The binder covered a largely helical face of its target, a PRD domain-containing protein from Bacilli, where aliphatic and aromatic side chains lay among charged ones.

Target sequence: MDYAKLVGGVADIVKYELKIDFDIEGVHYQRFITHLKFFIQRYFDGKMINENDDGLFEQIAILYPKALAVAYKAKEYIEILYETKINKEEITYLTVHINRLMSNNNIHDKEINDNKK

Starting binder, a 94-residue minibinder: MTEKELYKAVEDTLKELKKENPNFLAQDLLNKLEENGFEVEKKGDIFTLKLNGVSVIFDVSEDLKKFKKRFPEPTEEDLLEIAVAAILGKVRAN

Predicted complex (target, then binder):
């Protein structure tokens, strides 16, 4: 699977798990995709950083549990396709970007989230 | 008022905000802190929270440096998300 297909696959997981129709031309979606591209590029280049500092991860897990769950789905998807594991520090930053997408997209897709039965 | 009481007030503000908006952004928390009487100052990578005559300083420069190593060209909003998460980690460690 090439770089562009992995970026697309992760974006699809995020869309599916959040149950949101993204405005793909919107600035919030484009910012998320830009950050996802940097994340995937570091993964493929073997440049993921692990400084053994889980402090921020622990706070993000408390703050944004739904975004973290989605980030873990993306992690599992990538790791099924490739052998290299993704460390907690990298998942922390992906979670922050997913949460920004969730929050900003809720302004545009509020009825979808409010109509959950 | 003590620094410990200031930290408690930050935690209480966070609990209020999570109840109102579980997908809040960093700016939402800063706004809620100010609504609850905090003065929030940012000078570079240094944040100062003031409440009722007590000030606590948070240096998030290393947290932002780690983020910038991973993401060239972050927005101010991206940096704020990391900064506020780091501040909350320092508050909870006390």
């Amino acid at each position: 699977m090439d770089y562009a297909k992995l970026v697309g696959g992760v974006a699809d997981i995020v869309k599916y798990e959040l149950k949101i129709d993204f405005d793909i031309e919107g600035v919030h979606y484009q910012r998320f995709i830009t950050h996802l591209k940097f994340f995937i590029q570091r993964y493929f280049d073997g440049k993921m950083i692990n400084e053994n500092d889980d402090g921020l991860f622990e706070q993000i897990a408390i703050l944004y549990p739904k975004a973290l769950a989605v980030a873990y789905k993306a992690k599992e998807y990538i790791e099924i396709l490739y052998e290299t594991k993704i460390n907690k520090e990298e998942i922390t930053y992906l979670t922050v970007h997913i949460n920004r997408l969730m929050s900003n997209n809720n302004i545009h897709d509020k009825e979808i989230n409010d109509n959950k039965k | 008022m003590t620094e410990k009481e200031l930290y408690k007030a930050v935690e209480d503000t966070l609990k209020e905000l999570k109840k109102e908006n579980p997908n809040f952004l960093a700016q939402d928390l800063l706004n809620k802190l100010e609504e609850n009487g905090f003065e929030v100052e940012k000078k570079g990578d240094i944040f100062t929270l003031k409440l009722n005559g007590v000030s606590v300083i948070f240096d998030v420069s290393e947290d932002l440096k780690k983020f910038k190593k991973r993401f060239p060209e972050p927005t101010e909003e991206d940096l704020l998300e990391i900064a506020v998460a780091a501040i909350l980690g320092k508050v909870r460690a006390n």

All structures and outcomes here were computed, and none was checked by experiment. Each trial mutated the baseline, the best design up to that point. Mutated residues belong to the binder, and the partners they touch belong to the target.

## Trial 1

Here L14F and N23D were examined. Leu14, in helix 1, had rested on target Leu63, and loop residue Asn23 had hydrogen-bonded through its backbone to Ser103. Predicted binding was diminished. Phe14 added Ile62, while Asp23 traded Ser103 for a salt bridge to target Lys66. Binder Arg92 lost its hydrogen bond to Gln59, so the gains perhaps cost too much elsewhere.

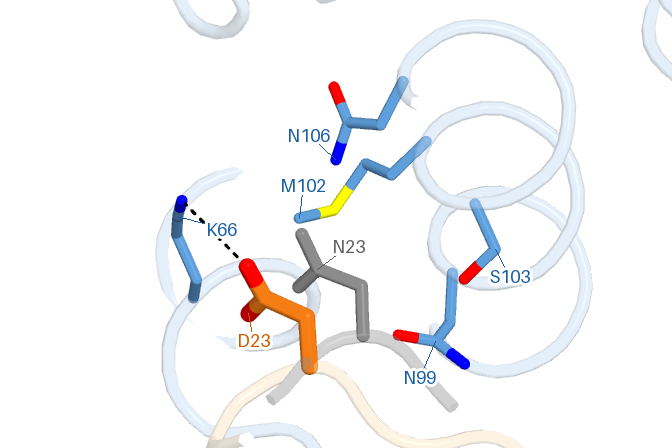
N23D near target Lys66, Asn99 and Ser103, with the old side chain gray, the new one orange and target residues blue. The close-ups each come from a single predicted structure, whose polar contacts are dashed; a bond that most other predictions lack is treated as absent in the text.

## Trial 2

F24V and K66R were evaluated next. Loop residue Phe24 had lain against Leu63 and Tyr64, and the binder's Lys66, in helix 3, had paired with Asp53. The result was a looser predicted binder than the baseline. Arg66 kept that salt bridge, but Val24 lost Tyr64 and moved its backbone hydrogen bond from Asn99 to Leu63, possibly unseating the loop.

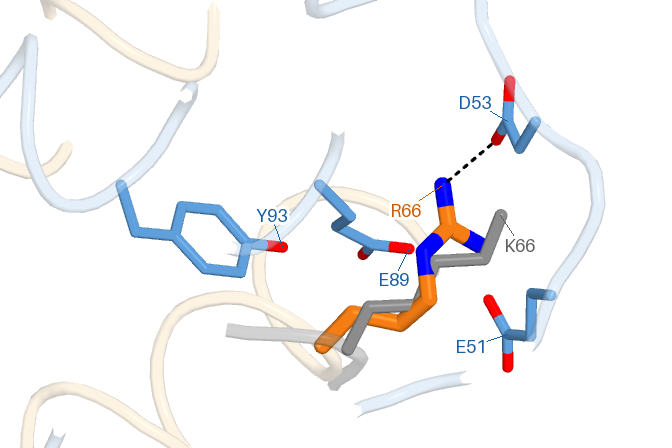
K66R beside target Glu51 and Asp53.

## Trial 3

R70I, E81M and I82V came together. Arg70, in helix 3, had formed salt bridges with target Glu89 and Glu90; in helix 4, Glu81 had touched Val96 and Arg100, and Ile82 had touched Leu56 and Tyr93. The set impaired predicted binding, and no reliable placement emerged. Isoleucine cannot form arginine's salt bridges, one plausible cause.

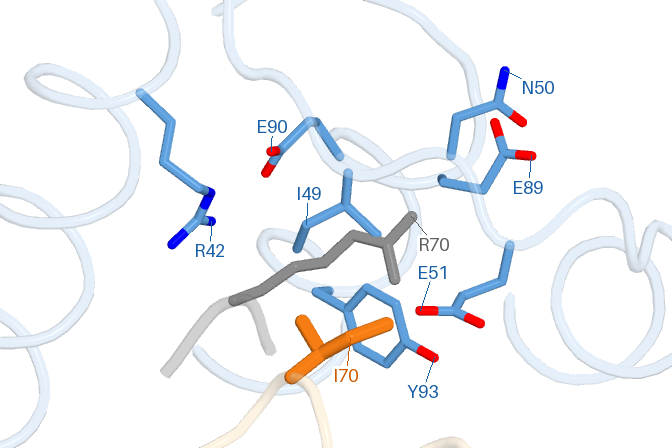
R70I near target Arg42, Glu89, Glu90 and Tyr93.

## Trial 4

T48I changed a strand residue with no lasting target contact, and K69E changed a helix 3 lysine paired with Glu51. The predicted binding outlook was strongly negative. The binder's position became uncertain, though repulsion between Glu69 and target Glu51 was a reasonable suspect.

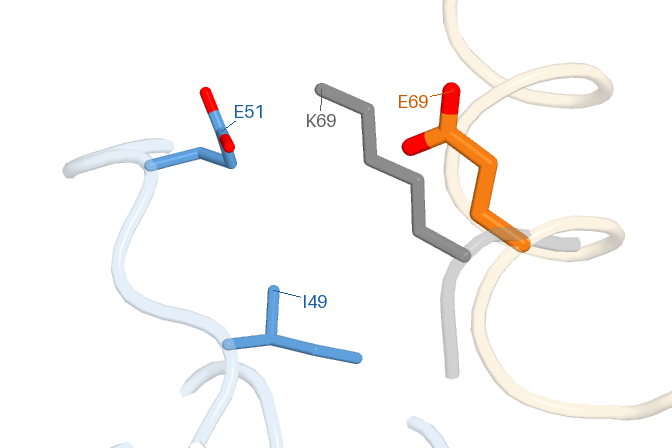
K69E beside target Ile49 and Glu51.

## Trial 5

P22Q accompanied F24V in the loop, where Pro22 had grazed Leu63 and Phe24 had covered Leu63 and Tyr64. Judged against the baseline, the modelled hold was looser. Gln22 reached Pro65, and Val24 again bonded to Leu63's backbone. As in trial 2, binder Asn23 left Ser103, suggesting that valine redirected the loop.

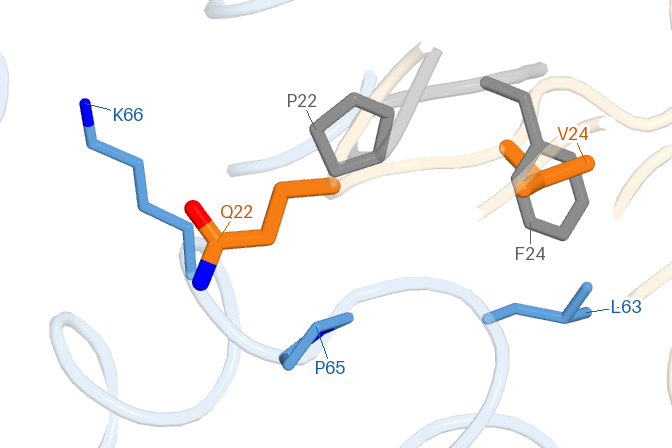
F24V and P22Q near target Leu63, Pro65 and Lys66, with the old binder laid onto the new pose.

## Trial 6

Here L25I, F71H and L88M were examined. In the loops, Leu25 had touched Arg100 and Ser103, and Phe71 had sat among His35, Phe38, Tyr93 and His97; Leu88, in helix 4, had met Leu63. Predicted binding was enhanced, and all three were carried into the new baseline. Ile25 and Met88 made only light contact, while His71 stayed against Tyr93 and hydrogen-bonded to His97. A polar ring may have suited this partly polar patch, although no mutation was tested alone.

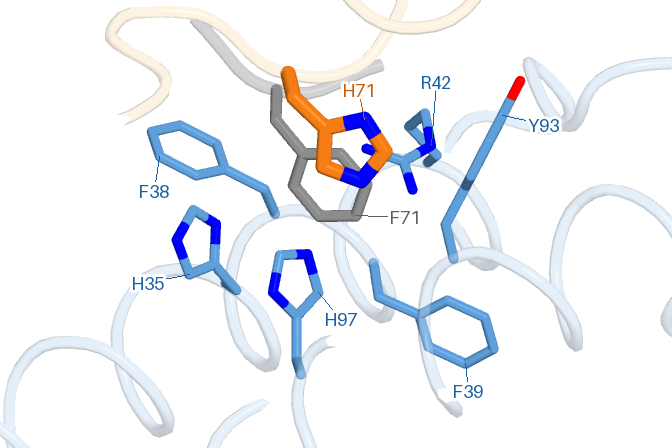
F71H among target His35, Phe38, Tyr93 and His97.

## Trial 7

K18V, I25Q and F67I were evaluated together. Lys18, in helix 1, had bonded to Ile62's backbone, Ile25 had brushed Ser103, and Phe67, in helix 3, had leaned on Tyr93 and His97. The variant was predicted to bind more loosely than the baseline. Gln25 gained hydrogen bonds to Arg100 and Ser103, but Val18 fell out of contact and Ile67 lost His97. The shorter side chains probably lacked reach.

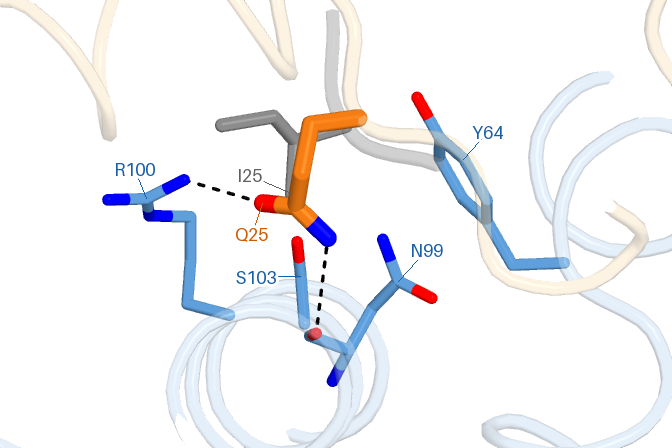
I25Q near target Arg100 and Ser103.

## Trial 8

A26N altered a helix 2 alanine whose backbone bonded to Tyr64, and K66R again replaced the lysine paired with Asp53. Together they severely impaired predicted binding. With no dependable arrangement to inspect, the cause remained unclear.

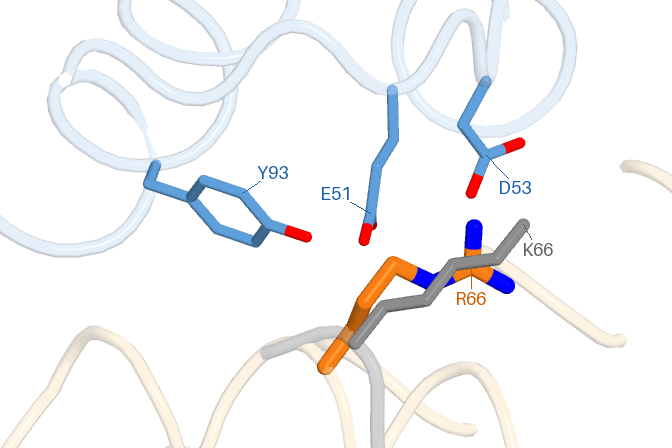
K66R near target Glu51, Asp53 and Tyr93.

## Trial 9

This trial combined P22S, K69R and E81H. Pro22 had skimmed target Lys66, Lys69 no longer had a steady partner, and Glu81 had hydrogen-bonded to Tyr64 and touched Val96. The predicted outlook for binding was sharply negative. The complex could not be modelled with confidence; losing Glu81's carboxylate may have contributed.

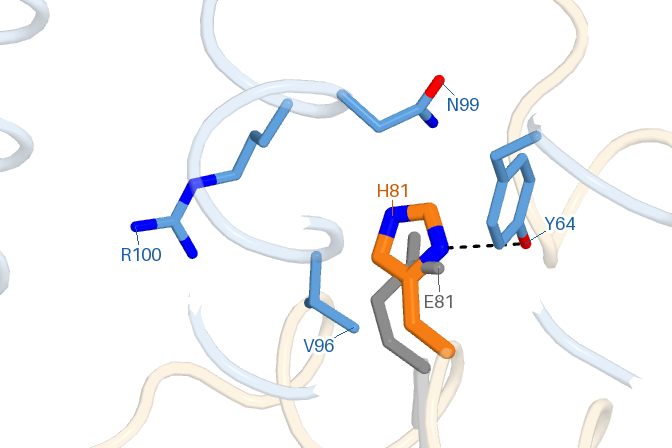
E81H near target Tyr64, Val96 and Arg100.

## Trial 10

H71M came with D78N and A85I. His71 had bonded to His97; in helix 4, Asp78 had engaged His35 and Arg100, and Ala85 had rested on Ile60. Against the baseline, the predicted grip was weaker. Ile85 added Leu56, Leu63 and Tyr64, but Met71 lost the hydrogen bond and neutral Asn78 the salt bridge. Extra hydrophobic contact apparently failed to compensate.

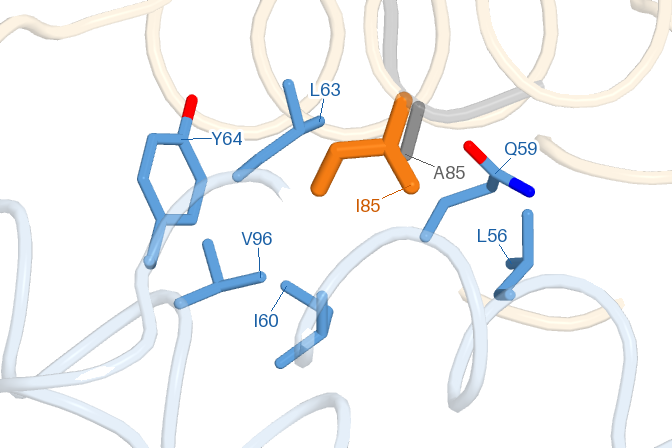
A85I among target Leu56, Ile60, Leu63 and Tyr64.

## Trial 11

Here P22L and I25Y were examined, at loop positions that had lightly touched target Lys66 and Ser103, respectively. Computed binding was diminished. Leu22 reached Asp109 and Tyr25 settled on Ser103, but binder Glu77 and Asp78 lost their bonds to Arg100. The bulkier loop may have disturbed that arginine.

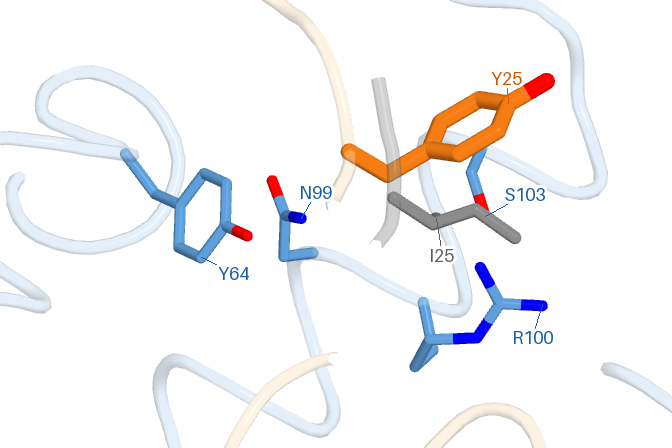
I25Y near target Arg100 and Ser103.

## Trial 12

I25F and G89A were evaluated as a pair. Ile25 had grazed Tyr64, Asn99 and Ser103, and Gly89, in helix 4, had just reached Gln59. The result was a much looser predicted binder, without a trustworthy orientation. Both mutations added bulk, so crowding was possible.

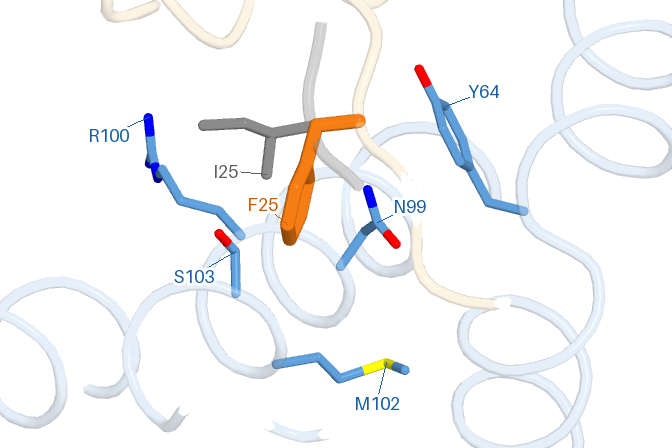
I25F near target Tyr64, Asn99 and Ser103.

## Trial 13

F24D and P74A changed separate loops. Phe24 had covered Leu63 and Tyr64 and bonded through its backbone to Asn99, while Pro74 had no steady partner. The pair greatly improved predicted binding, and both joined the baseline. Asp24 kept only the backbone bond, and Ala74 brushed Tyr93. The binder shifted, bringing its Lys18 to Leu63's backbone and its Phe67 onto Glu89. Removing proline's constraint may have allowed a better fit, but the contacts did not separate the mutations' effects.

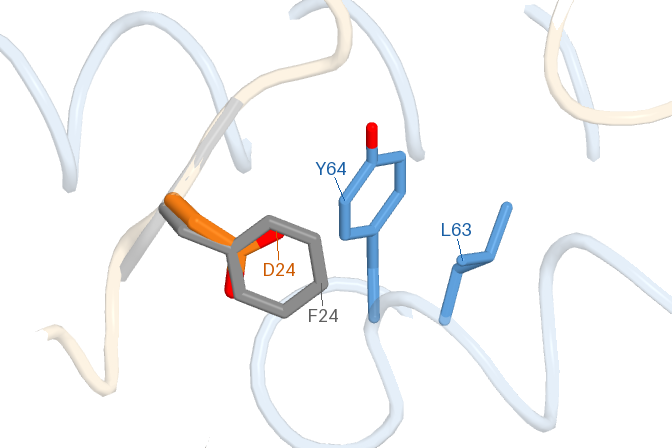
F24D beside target Leu63 and Tyr64.

## Trial 14

E73P and T75G altered the loop before helix 4. Glu73 had hydrogen-bonded to His35, paired with Arg42 and touched Phe38 and Tyr93; Thr75 had grazed Tyr93. The predicted binding outlook was markedly negative. The binder moved, Pro73 only skimmed His35, and Gly75 lost contact. Removing an acid from this basic patch probably mattered.

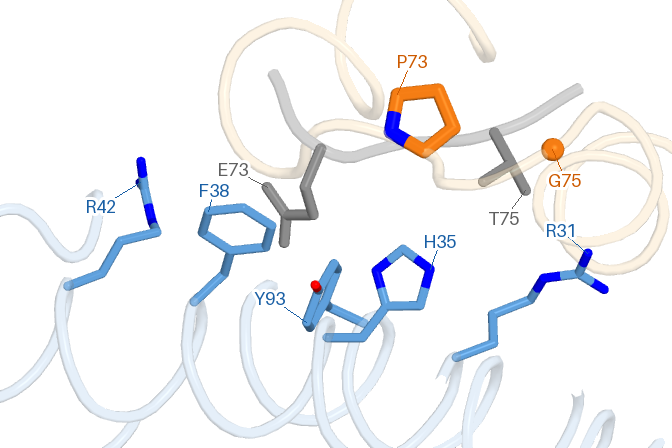
E73P and T75G near target His35, Phe38, Arg42 and Tyr93.

## Trial 15

T75F and V84F replaced a threonine lightly touching Tyr93 and a helix 4 valine with no steady partner. Judged against the baseline, the modelled hold was far looser. Phe75 merely grazed Arg31, and Phe84 Tyr64, while binder Leu14 and Lys18 left Leu63. The rings may have pushed the binder out of position.

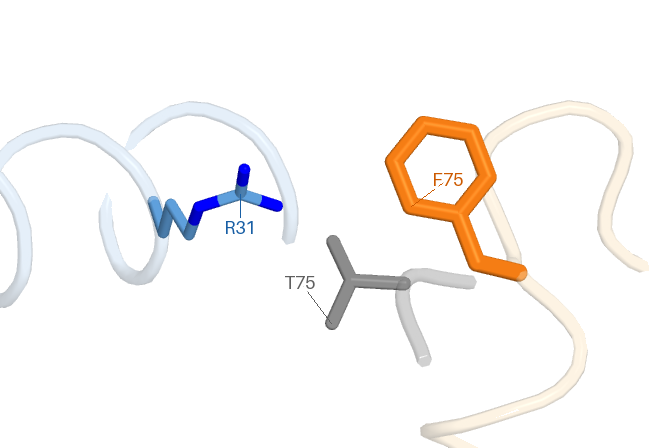
T75F beside target Arg31.

## Trial 16

Here N23D, R70K and M88Q were examined. Asn23 had touched Met102 and Ser103, Arg70 now bridged Glu51 and Glu89, and Met88 had brushed Gln59 and Leu63. Predicted binding was greatly diminished. Gln88 gained hydrogen bonds to Gln59, but Asp23 again left Ser103 and Lys70 kept only Glu89. Lysine's smaller charged group probably could not span both acids.

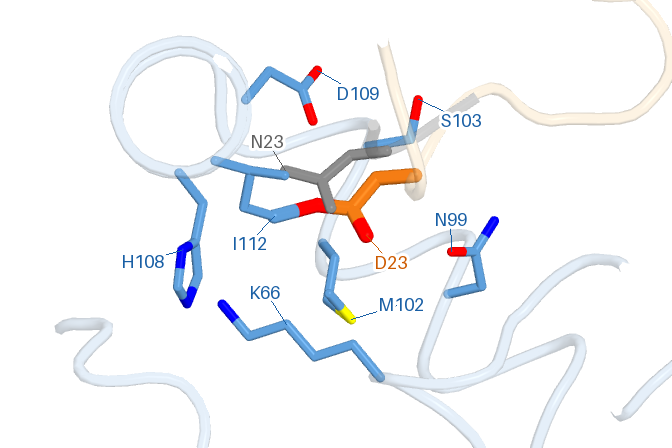
N23D near target Asn99, Met102 and Ser103.

## Trial 17

H71D, T75R and R92H were evaluated together. His71 now bonded to Glu90 and touched Arg42, Glu89 and Tyr93; Thr75 had grazed Tyr93; Arg92, in helix 4, had engaged Gln59 and Ile62. The variant was predicted to bind far more loosely. Asp71 turned to His35, His92 hardly reached Gln59, and Arg75 approached target Arg31. Repulsion and lost reach were both plausible causes.

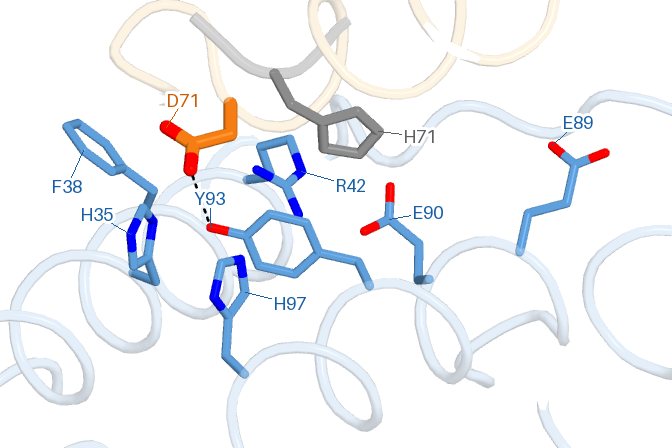
H71D among target His35, Arg42, Glu90 and Tyr93.

## Trial 18

A26M, D78Y and A85I came together. Ala26's backbone had bonded to Tyr64, Asp78 had engaged Tyr93 and Arg100, and Ala85 had met Ile60. They badly impaired predicted binding. Tyr78 and Ile85 spread over more surface, but the salt bridge vanished, Met26 lost contact and the binder shifted. As in trial 10, added bulk seemed a poor exchange for polar bonds.

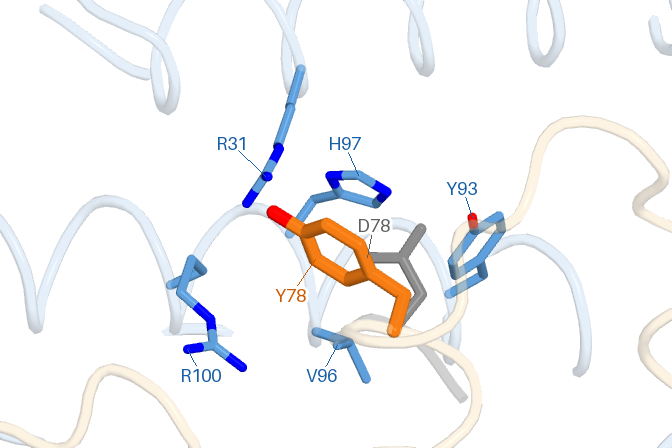
D78Y near target Tyr93, Val96, His97 and Arg100.

## Trial 19

This trial combined E73I, E81D and G89S. Glu73 had bonded to His35 and Arg42, Glu81 to Tyr64, and Gly89 had skimmed Gln59. The predicted outlook for binding was strongly negative. The binder shifted, Asp81 gained bonds to Asn99 and Arg100, and Ser89 pressed on Gln59. Ile73 touched Thr34 and His35 without bonding, so losing Glu73's charge was again a likely factor.

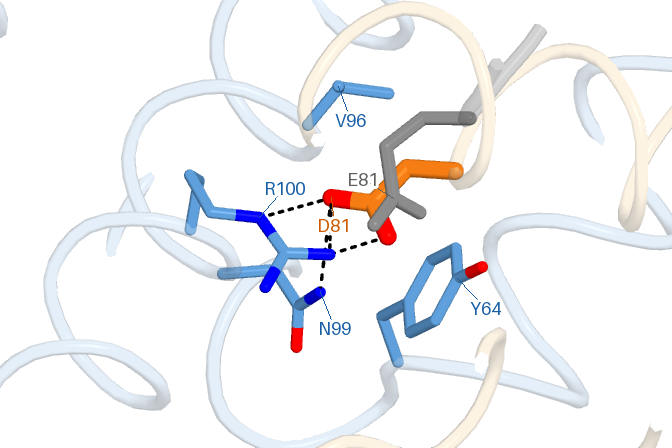
E81D near target Tyr64, Asn99 and Arg100.

## The resulting design

The best design came from trial 13 and carried F24D, L25I, F71H, P74A and L88M. Its interface was confidently modelled, and its predicted binding far exceeded that of the start.

Final binder: MTEKELYKAVEDTLKELKKENPNDIAQDLLNKLEENGFEVEKKGDIFTLKLNGVSVIFDVSEDLKKFKKRHPEATEEDLLEIAVAAIMGKVRAN

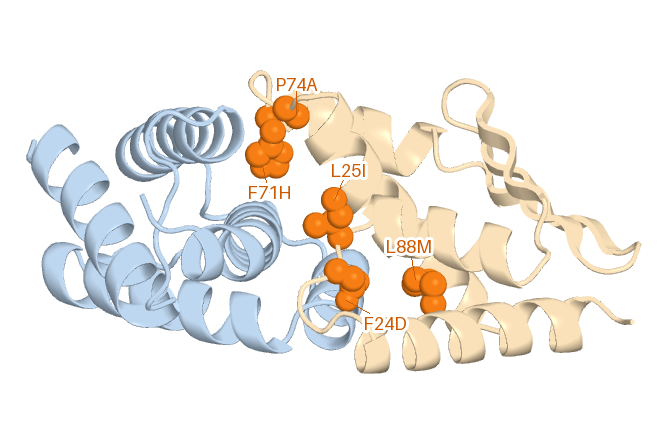
The whole final complex, with the target pale blue, the binder pale orange and side chains that differ from the start as orange spheres.

## What the target wanted

The predictions favored matched charges around target Tyr93, although mutations always came in groups, leaving each position's role an inference. The binder's Arg70 paired with Glu51 and Glu89, its Glu73 with Arg42, its Glu77 with Arg31, and its Asp78 with Arg100. Rings suited binder positions 67 and 71, with phenylalanine on Tyr93 and histidine also bonding to Glu90.

On the target's hydrophobic stretch, the predictions favored modest aliphatic side chains: binder Leu14 on Leu63, Ile82 on Leu56 and Ala85 on Ile60. Long polar side chains bordered these, with binder Lys18 bonding to Leu63's backbone, Glu81 to Tyr64 and Arg92 to Gln59. The backbone of binder Asn23, Asp24 and Ala26 held Ser103, Asn99 and Tyr64, respectively.

The predictions argued against removing the acids at binder positions 73 and 78, shortening Arg70, or placing a positive charge near target Arg31. They also disfavored designs with aspartate at binder position 23, valine at 24, aromatics at 25, or extra bulk at 26, 85 or 89, even when new contacts appeared.